# Fitting a nanobody to a Methanosphaera STAS domain

The site on this STAS domain-containing protein from Methanosphaera poses a mixed chemical problem. Isoleucines and a proline lie among glutamates, an arginine and small polar groups, so a binder has to cover nonpolar surface without stranding polar atoms. All structures and binding effects described here were computed, and none was measured.

Target sequence: MVKELEVVNIIPRILSIGEIAKELFKEINKISDNEIILNFKGVEYMCVSFAQEYGHQKKLSKKKITETNISKENENLLNLSKNLYIY

Starting nanobody sequence: QVQLQESGGGLVQAGGSLRLSCAASEHTDSIKKVGWFRQAPGKEREFVAAIYSINGSTYYADSVKGRFTISRDNAKRTQYLQMSSLKPEDTAVYYCAASSSYLNPRRPEYFDYWGQGTQVTVSS

Computed backbone of the complex, before any changes:
């Protein structure tokens, strides 16, 4: 089954530290659905440390995670950050 | 253990203003967000407003946007809810809350500490 979540209903609109990404995935991992759509509508800012931890948590997750309504700038940040995380 | 105590509730005419205060028994670095919830008779506790400690981001229920303002004074270990343009529908017991988590500022189960509540009654 697929579940869509608006991230601003789960975490802050300003994604300013990596710990927020860890907490997001703790909530995602409680959900029984195997495919999760994360809707980024309403996110105002994403910092590098959040993006790096997000990429790390996404790799560790057993769920299929798809992002929607993400700005080009934040999408680029997520893509660059997943390639830079080595630990 | 953080203890929260609300004050400032009371009776006010529609269109009026009140400021609620919430005092904390101690500072703790583990508190990530503080907020206000309210419960009218026969209804579930509903989200009103929250503020995050790390960046001061605020969140409001749609029903109170533009009328209510949450703020904090770290020196006094106190947070405030300024309520303006009050309506009879705002009548409820208002609860102060605090949490060690960044998650779900709108859901009461993600708040660890609660005050006893203060009654706000808005007459028409």
């Amino acid at each position: 089954m697929v579940k869509e979540l608006e991230v601003v209903n789960i975490i802050p609109r300003i994604l300013s530290i990596g710990e927020i990404a860890k907490e997001l995935f703790k909530e995602i991992n409680k959900i029984s659905d195997n495919e999760i759509i994360l809707n980024f509508k309403g996110v105002e800012y994403m910092c590098v440390s959040f993006a790096q931890e997000y990429g790390h948590q996404k790799k560790l997750s057993k769920k299929k995670i798809t992002e929607t309504n993400i700005s080009k700038e934040n999408e680029n940040l997520l893509n660059l950050s997943k390639n830079l995380y080595i630990y | 253990q953080v203890q929260l105590q609300e004050s400032g509730g009371g009776l006010v005419q529609a269109g009026g203003s009140l400021r609620l205060s919430c005092a904390a028994s101690e500072h703790t670095d583990s508190i990530k967000k503080v907020g206000w919830f309210r419960q009218a008779p026969g209804k579930e506790r509903e989200f009103v407003a929250a503020i995050y400690s790390i960046n001061g981001s605020t969140y409001y229920a749609d029903s109170v946007k533009g009328r209510f303002t949450i703020s904090r004074d770290n020196a006094k270990r106190t947070q405030y809810l300024q309520m303006s343009s009050l309506k009879p529908e705002d009548t409820a017991v208002y609860y102060c809350a605090a949490s060690s988590s960044y998650l779900n500022p709108r859901r009461p189960e993600y708040f660890d500490y609660w005050g006893q509540g203060t009654q706000v009654t808005v007459s028409s």

Residues are numbered sequentially along each chain, without an antibody numbering scheme. In the starting design, which served as the first lead, the binder's CDR2 loop lay against target loop residues P12, R13 and I17. Its CDR3 loop reached from target N9 and I10 to the helix bearing E19, I20, E23 and E27.

## 1. L103N

With L103N in CDR3, the candidate was expected to be a weaker binder than the starting design. Leucine had rested against target E23 and E27, and the shorter, polar asparagine may have covered their carbon stems poorly. The variant could not be placed reliably, so its contacts were unknown.

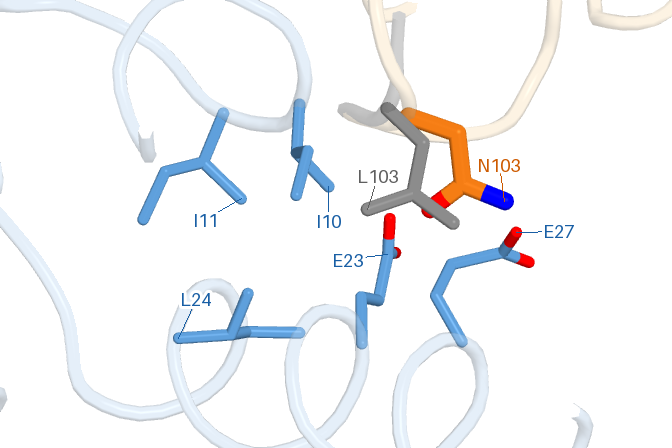
L103N overlaid on the earlier pose, with the old side chain gray, the new one orange, and target I10, I11, E23, L24 and E27 blue. Only one of the repeated predictions is pictured each time, with dashes for its possible hydrogen bonds; some don't hold up in repeat predictions, and the text doesn't count them.

## 2. I54H

The CDR2 substitution I54H was superior by the score and became the current lead. Histidine kept isoleucine's contact with target I17 and added a hydrogen bond to S16, suggesting that a polar ring suited this mixed patch. Nearby, the hydrogen bond from binder Y59 moved from the backbone of target R13 to that of I14.

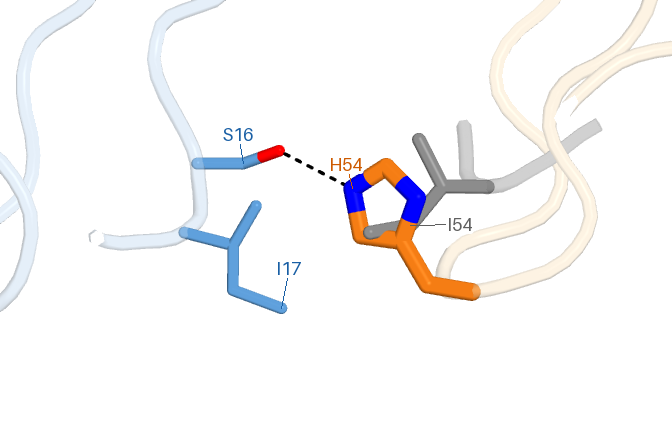
I54H beside target S16 and I17.

## 3. Y52R+Y59R+Y102I

Spanning CDR2 and CDR3, Y52R+Y59R+Y102I scored as inferior to the current lead. The CDR2 tyrosines had together covered target P12 and R13, while binder Y102 lay against the helix. Losing the rings, or bringing positive charge near target R13, could have hurt, but no dependable pose emerged and no substitution could be singled out.

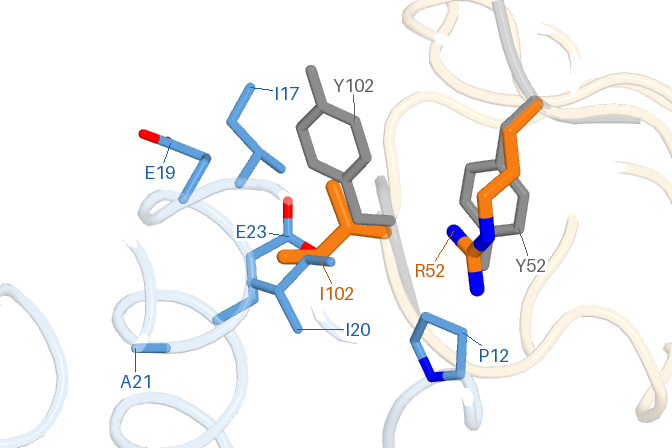
Y102I and Y52R overlaid on the earlier pose, near target P12, I17, E19, I20 and E23.

## 4. Y59F+Y102E+L103Y

A far weaker binder was expected from Y59F+Y102E+L103Y, in the same loops. Phenylalanine lacked the hydroxyl that probably linked binder Y59 to the target I14 backbone. Glutamate put negative charge where a ring had met target E19 and E23, and tyrosine enlarged binder position 103. These remained possible causes only, since the variant's placement was uncertain.

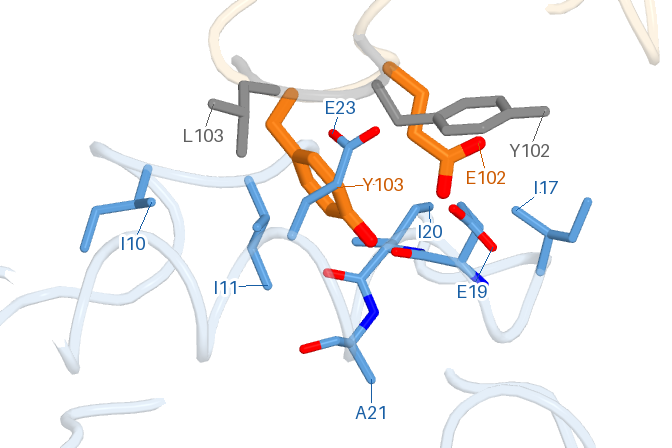
L103Y and Y102E overlaid on the earlier pose, near target I10, E19, I20 and E23.

## 5. N104T

N104T in CDR3 was far superior by the score and was carried forward. Threonine gave up asparagine's hydrogen bonds to the backbone of target V8 and N9, but kept the packing against N9 and I10 and the backbone-to-backbone bond with I10. It also reached target I11, a nonpolar neighbor that plausibly suited its methyl group. Elsewhere, binder Y110 gained a hydrogen bond to target E27.

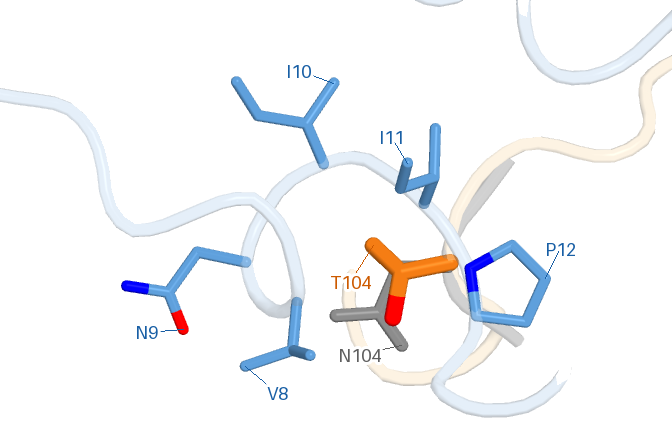
N104T beside target V8, N9, I10, I11 and P12.

## 6. V34T+N55D+S101N

With a substitution in each CDR, V34T+N55D+S101N was expected to be a stronger binder and became the current lead. Both before and after, binder position 34 had no lasting target contact, 55 hydrogen-bonded to target S16, and 101 only grazed target E23. Binder Y59 gained packing against target I14, while binder Y110 lost its bond to target E27. These small shifts did not clearly explain the gain or assign it to one substitution.

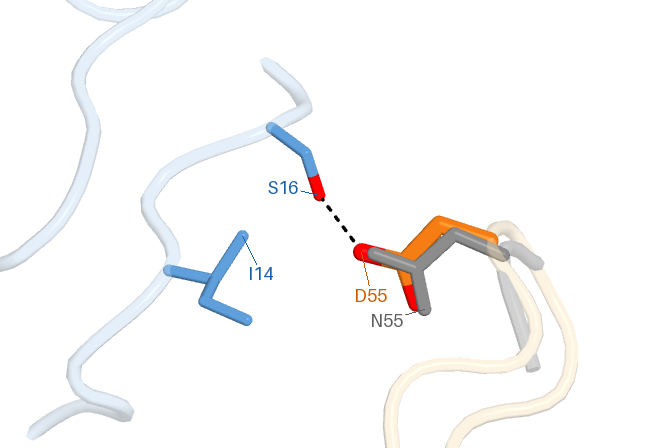
N55D beside target I14 and S16.

## 7. R106H

The score was essentially unchanged by R106H in CDR3, so the current lead stayed. Histidine retained the hydrogen bond to target N9 but lost the one to the V8 backbone. It also removed a positive charge from near target R13, which may have offset that loss.

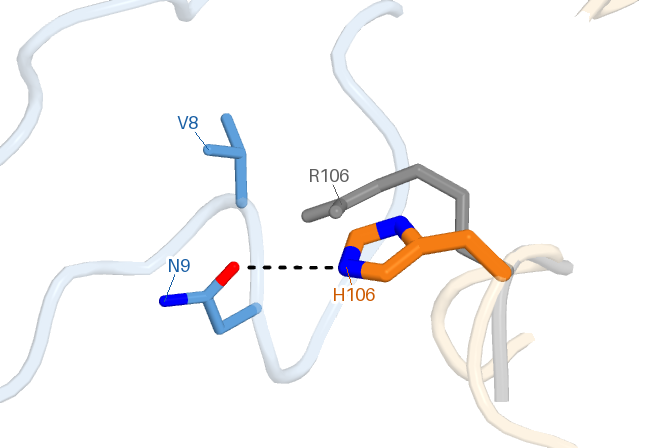
R106H beside target V8 and N9.

## 8. H54R

H54R in CDR2 gave a candidate that was inferior by the score. Arginine still lay against target I17 but made no hydrogen bond to S16. Isoleucine had also lacked that bond, supporting the inference that histidine's advantage came from engaging both residues.

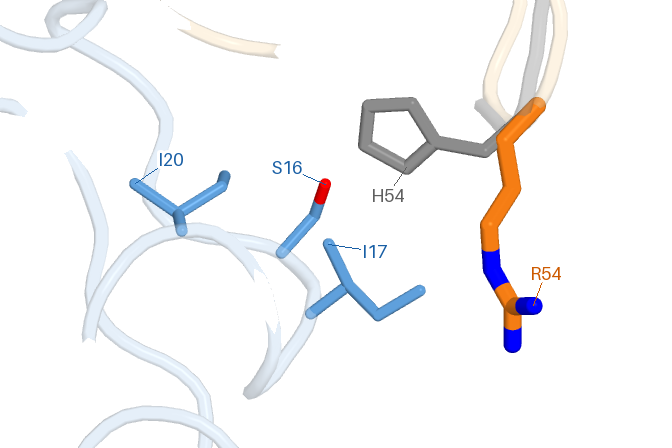
H54R beside target S16, I17 and I20.

## 9. Y102Q

Weaker binding was predicted for Y102Q in CDR3. Glutamine preserved the contacts with target I20 and E23, including the bond from its own backbone to E23, and touched I17 in place of E19. A narrow, polar side chain probably covered the helix less effectively than the broad ring.

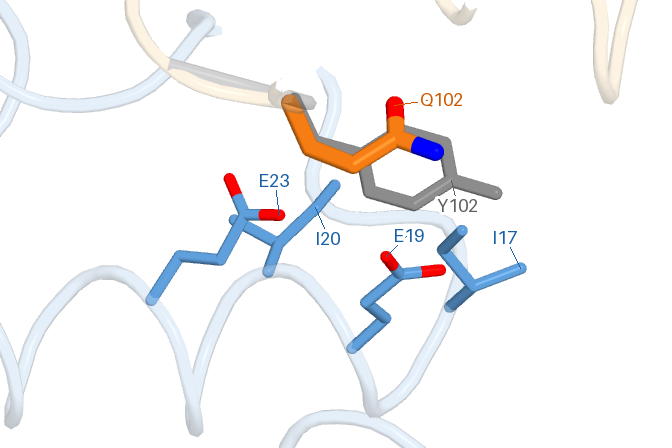
Y102Q beside target I17, E19, I20 and E23.

## 10. Y52F

The CDR2 candidate Y52F scored about level with the current lead and was not adopted. Either ring rested on target P12, suggesting that the hydroxyl mattered little. Binder Y59 lost its packing against target I14 without evident cost.

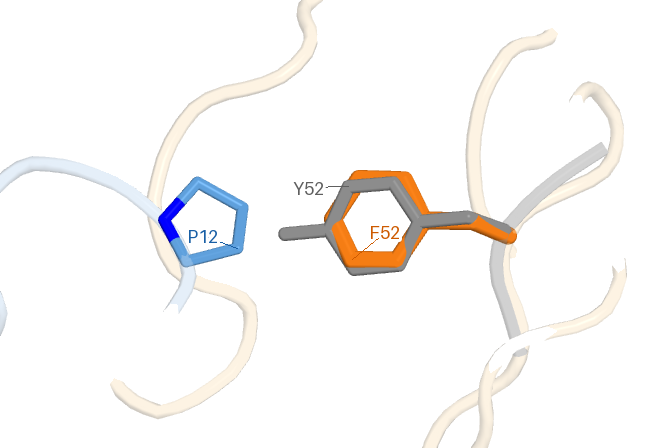
Y52F beside target P12.

## 11. T104M

With T104M in CDR3, the nanobody was expected to be a far weaker binder. Methionine kept the backbone bond to target I10 and the packing against N9 and I10, but lost I11. Binder R106 and R107 also lost their hydrogen bonds to target N9, and binder Y59 its packing against target I14. The longer side chain may have disturbed a close fit.

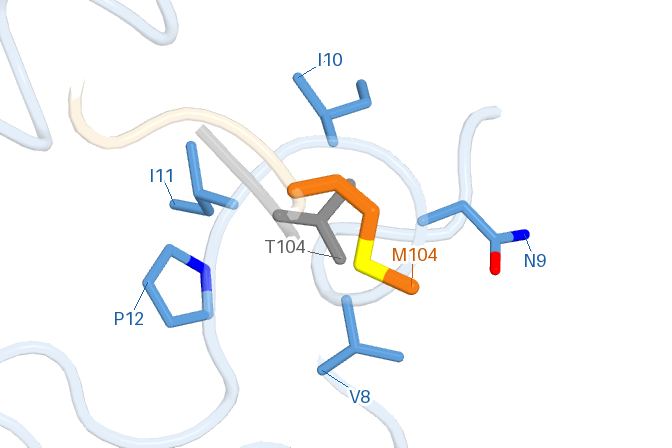
T104M beside target V8, N9, I10, I11 and P12.

## 12. R106K

R106K in CDR3 made no appreciable difference to the score, and arginine was retained. Like histidine, lysine bonded to target N9 but not V8, so the V8 bond appeared dispensable. Binder Y110 regained its bond to target E27, while binder L103 lost contact with target I10.

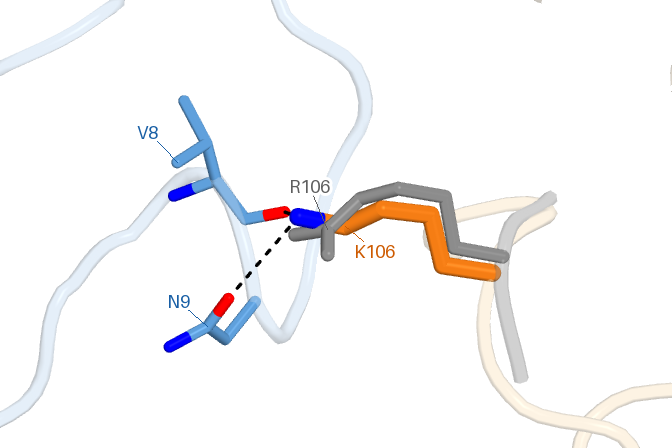
R106K beside target V8 and N9.

## 13. D55T+Y59P+T104D

Across CDR2 and CDR3, D55T+Y59P+T104D proved far inferior by the score. The nanobody adopted a different pose in which none of the new residues held a steady contact, whereas the old ones had engaged target N9 through I14 and S16. Proline may have distorted the backbone, or aspartate may have been costly to bury beside isoleucines, but the effects could not be separated.

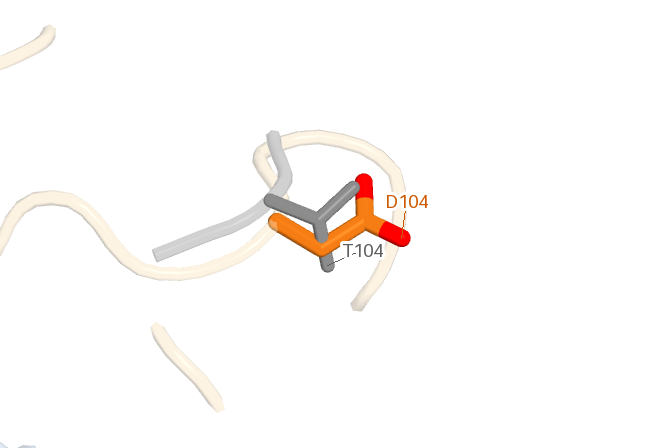
T104D with the old binder overlaid on the new pose, where no target residue is near enough to be drawn.

## 14. Y52L

Y52L in CDR2 was expected to yield a weaker binder. Leucine still touched target P12, so the contacts alone did not explain the decline. Given that phenylalanine had been tolerated, a flat aromatic face probably fitted the proline ring better than a branched side chain.

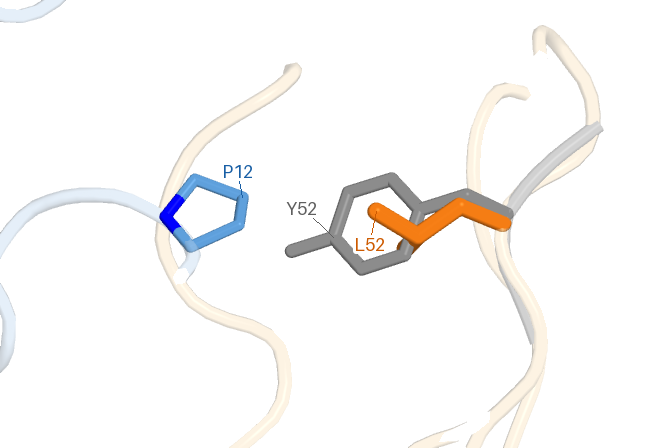
Y52L beside target P12.

## 15. L103F

By the score, the CDR3 substitution L103F was far inferior. Phenylalanine met target I10, E23 and E27 as leucine had, but the hydrogen bond from its backbone to E23 disappeared. Binder Y110 also lost contact with target I10, suggesting that the bulky ring had displaced part of the loop.

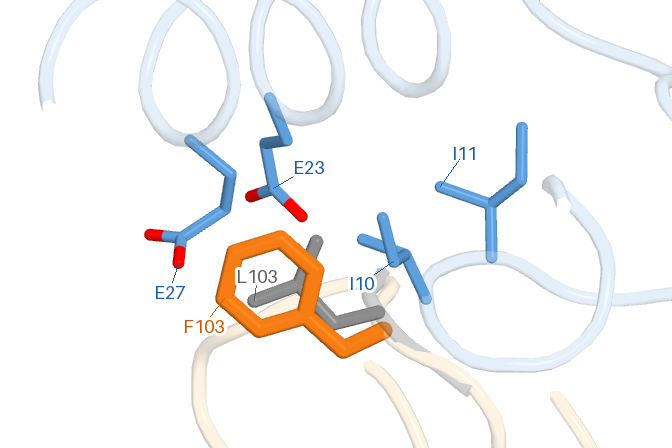
L103F beside target I10, I11, E23 and E27.

## 16. D55W+S100H+Y110E

Combining D55W in CDR2 with S100H+Y110E in CDR3 was expected to make a far weaker binder. Tryptophan traded a hydrogen bond to target S16 for packing against I14, S16 and Y45. Histidine merely brushed target E23, and glutamate lost tyrosine's contact with target I10. Binder H54 also lost its bond to target S16, and binder Y59 and T104 their packing against target I14 and I11, respectively. This wider disruption may have outweighed the new packing.

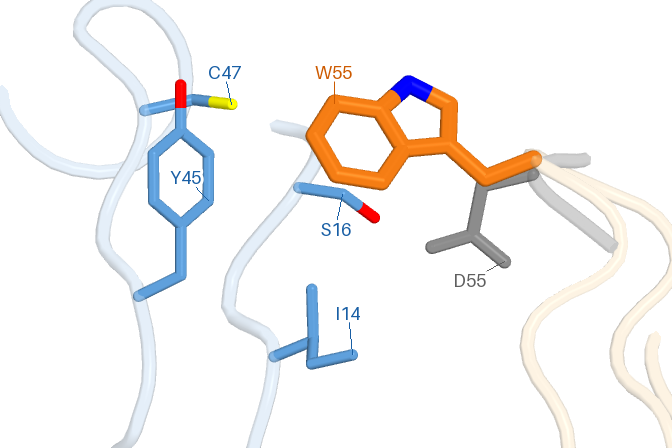
D55W beside target I14, S16, Y45 and C47.

## 17. Y110N

Y110N in CDR3 scored much like the current lead and was not kept. Asparagine made no lasting target contact where tyrosine had touched target I10, and binder L103 lost its contact with that residue too. Neither contact appeared essential.

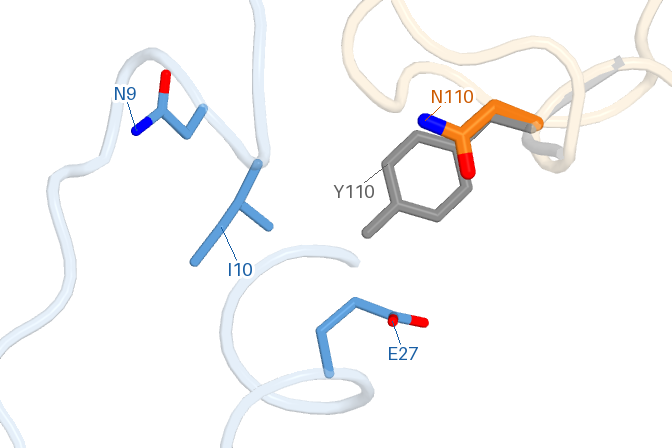
Y110N beside target N9, I10 and E27.

## The resulting design and what the target favors

The best design was candidate 6, carrying V34T+I54H+N55D+S101N+N104T. It was expected to be a far stronger binder than the starting nanobody, and its interface was predicted with confidence.

Final sequence: QVQLQESGGGLVQAGGSLRLSCAASEHTDSIKKTGWFRQAPGKEREFVAAIYSHDGSTYYADSVKGRFTISRDNAKRTQYLQMSSLKPEDTAVYYCAASSNYLTPRRPEYFDYWGQGTQVTVSS

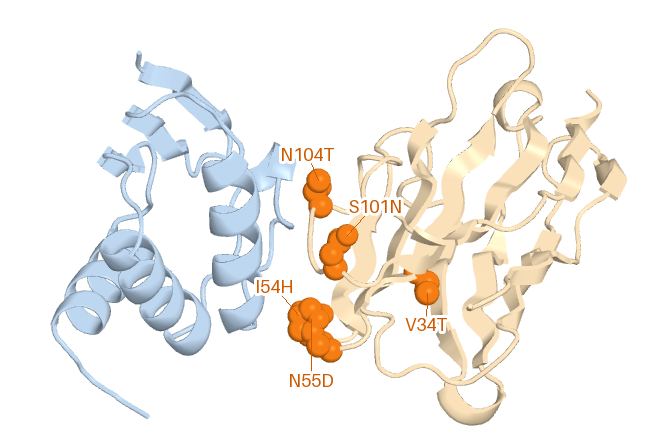
The final complex, with the target pale blue, the binder pale orange and the side chains that differ from the start shown as orange spheres.

In the binder's CDR3, the predictions favored a compact threonine at 104, reaching target I11 while its backbone paired with I10. Against the target helix around E23, they favored tyrosine at binder position 102 and leucine at 103, each with its backbone bonded to that glutamate. Binder positions 106 and 110 tolerated the single substitutions tried.

In CDR2, they favored an aromatic ring at 52 against target P12, and histidine at 54 spanning target S16 and I17. Binder D55 and Y59 supplied hydrogen bonds to the same target loop, although neither was tested alone.

The predictions argued against leucine at binder position 52, arginine at 54, glutamine at 102 and asparagine at 103. Among single substitutions, they argued most strongly against added bulk at 103 or 104, where a close fit seemed to count for more than a large side chain.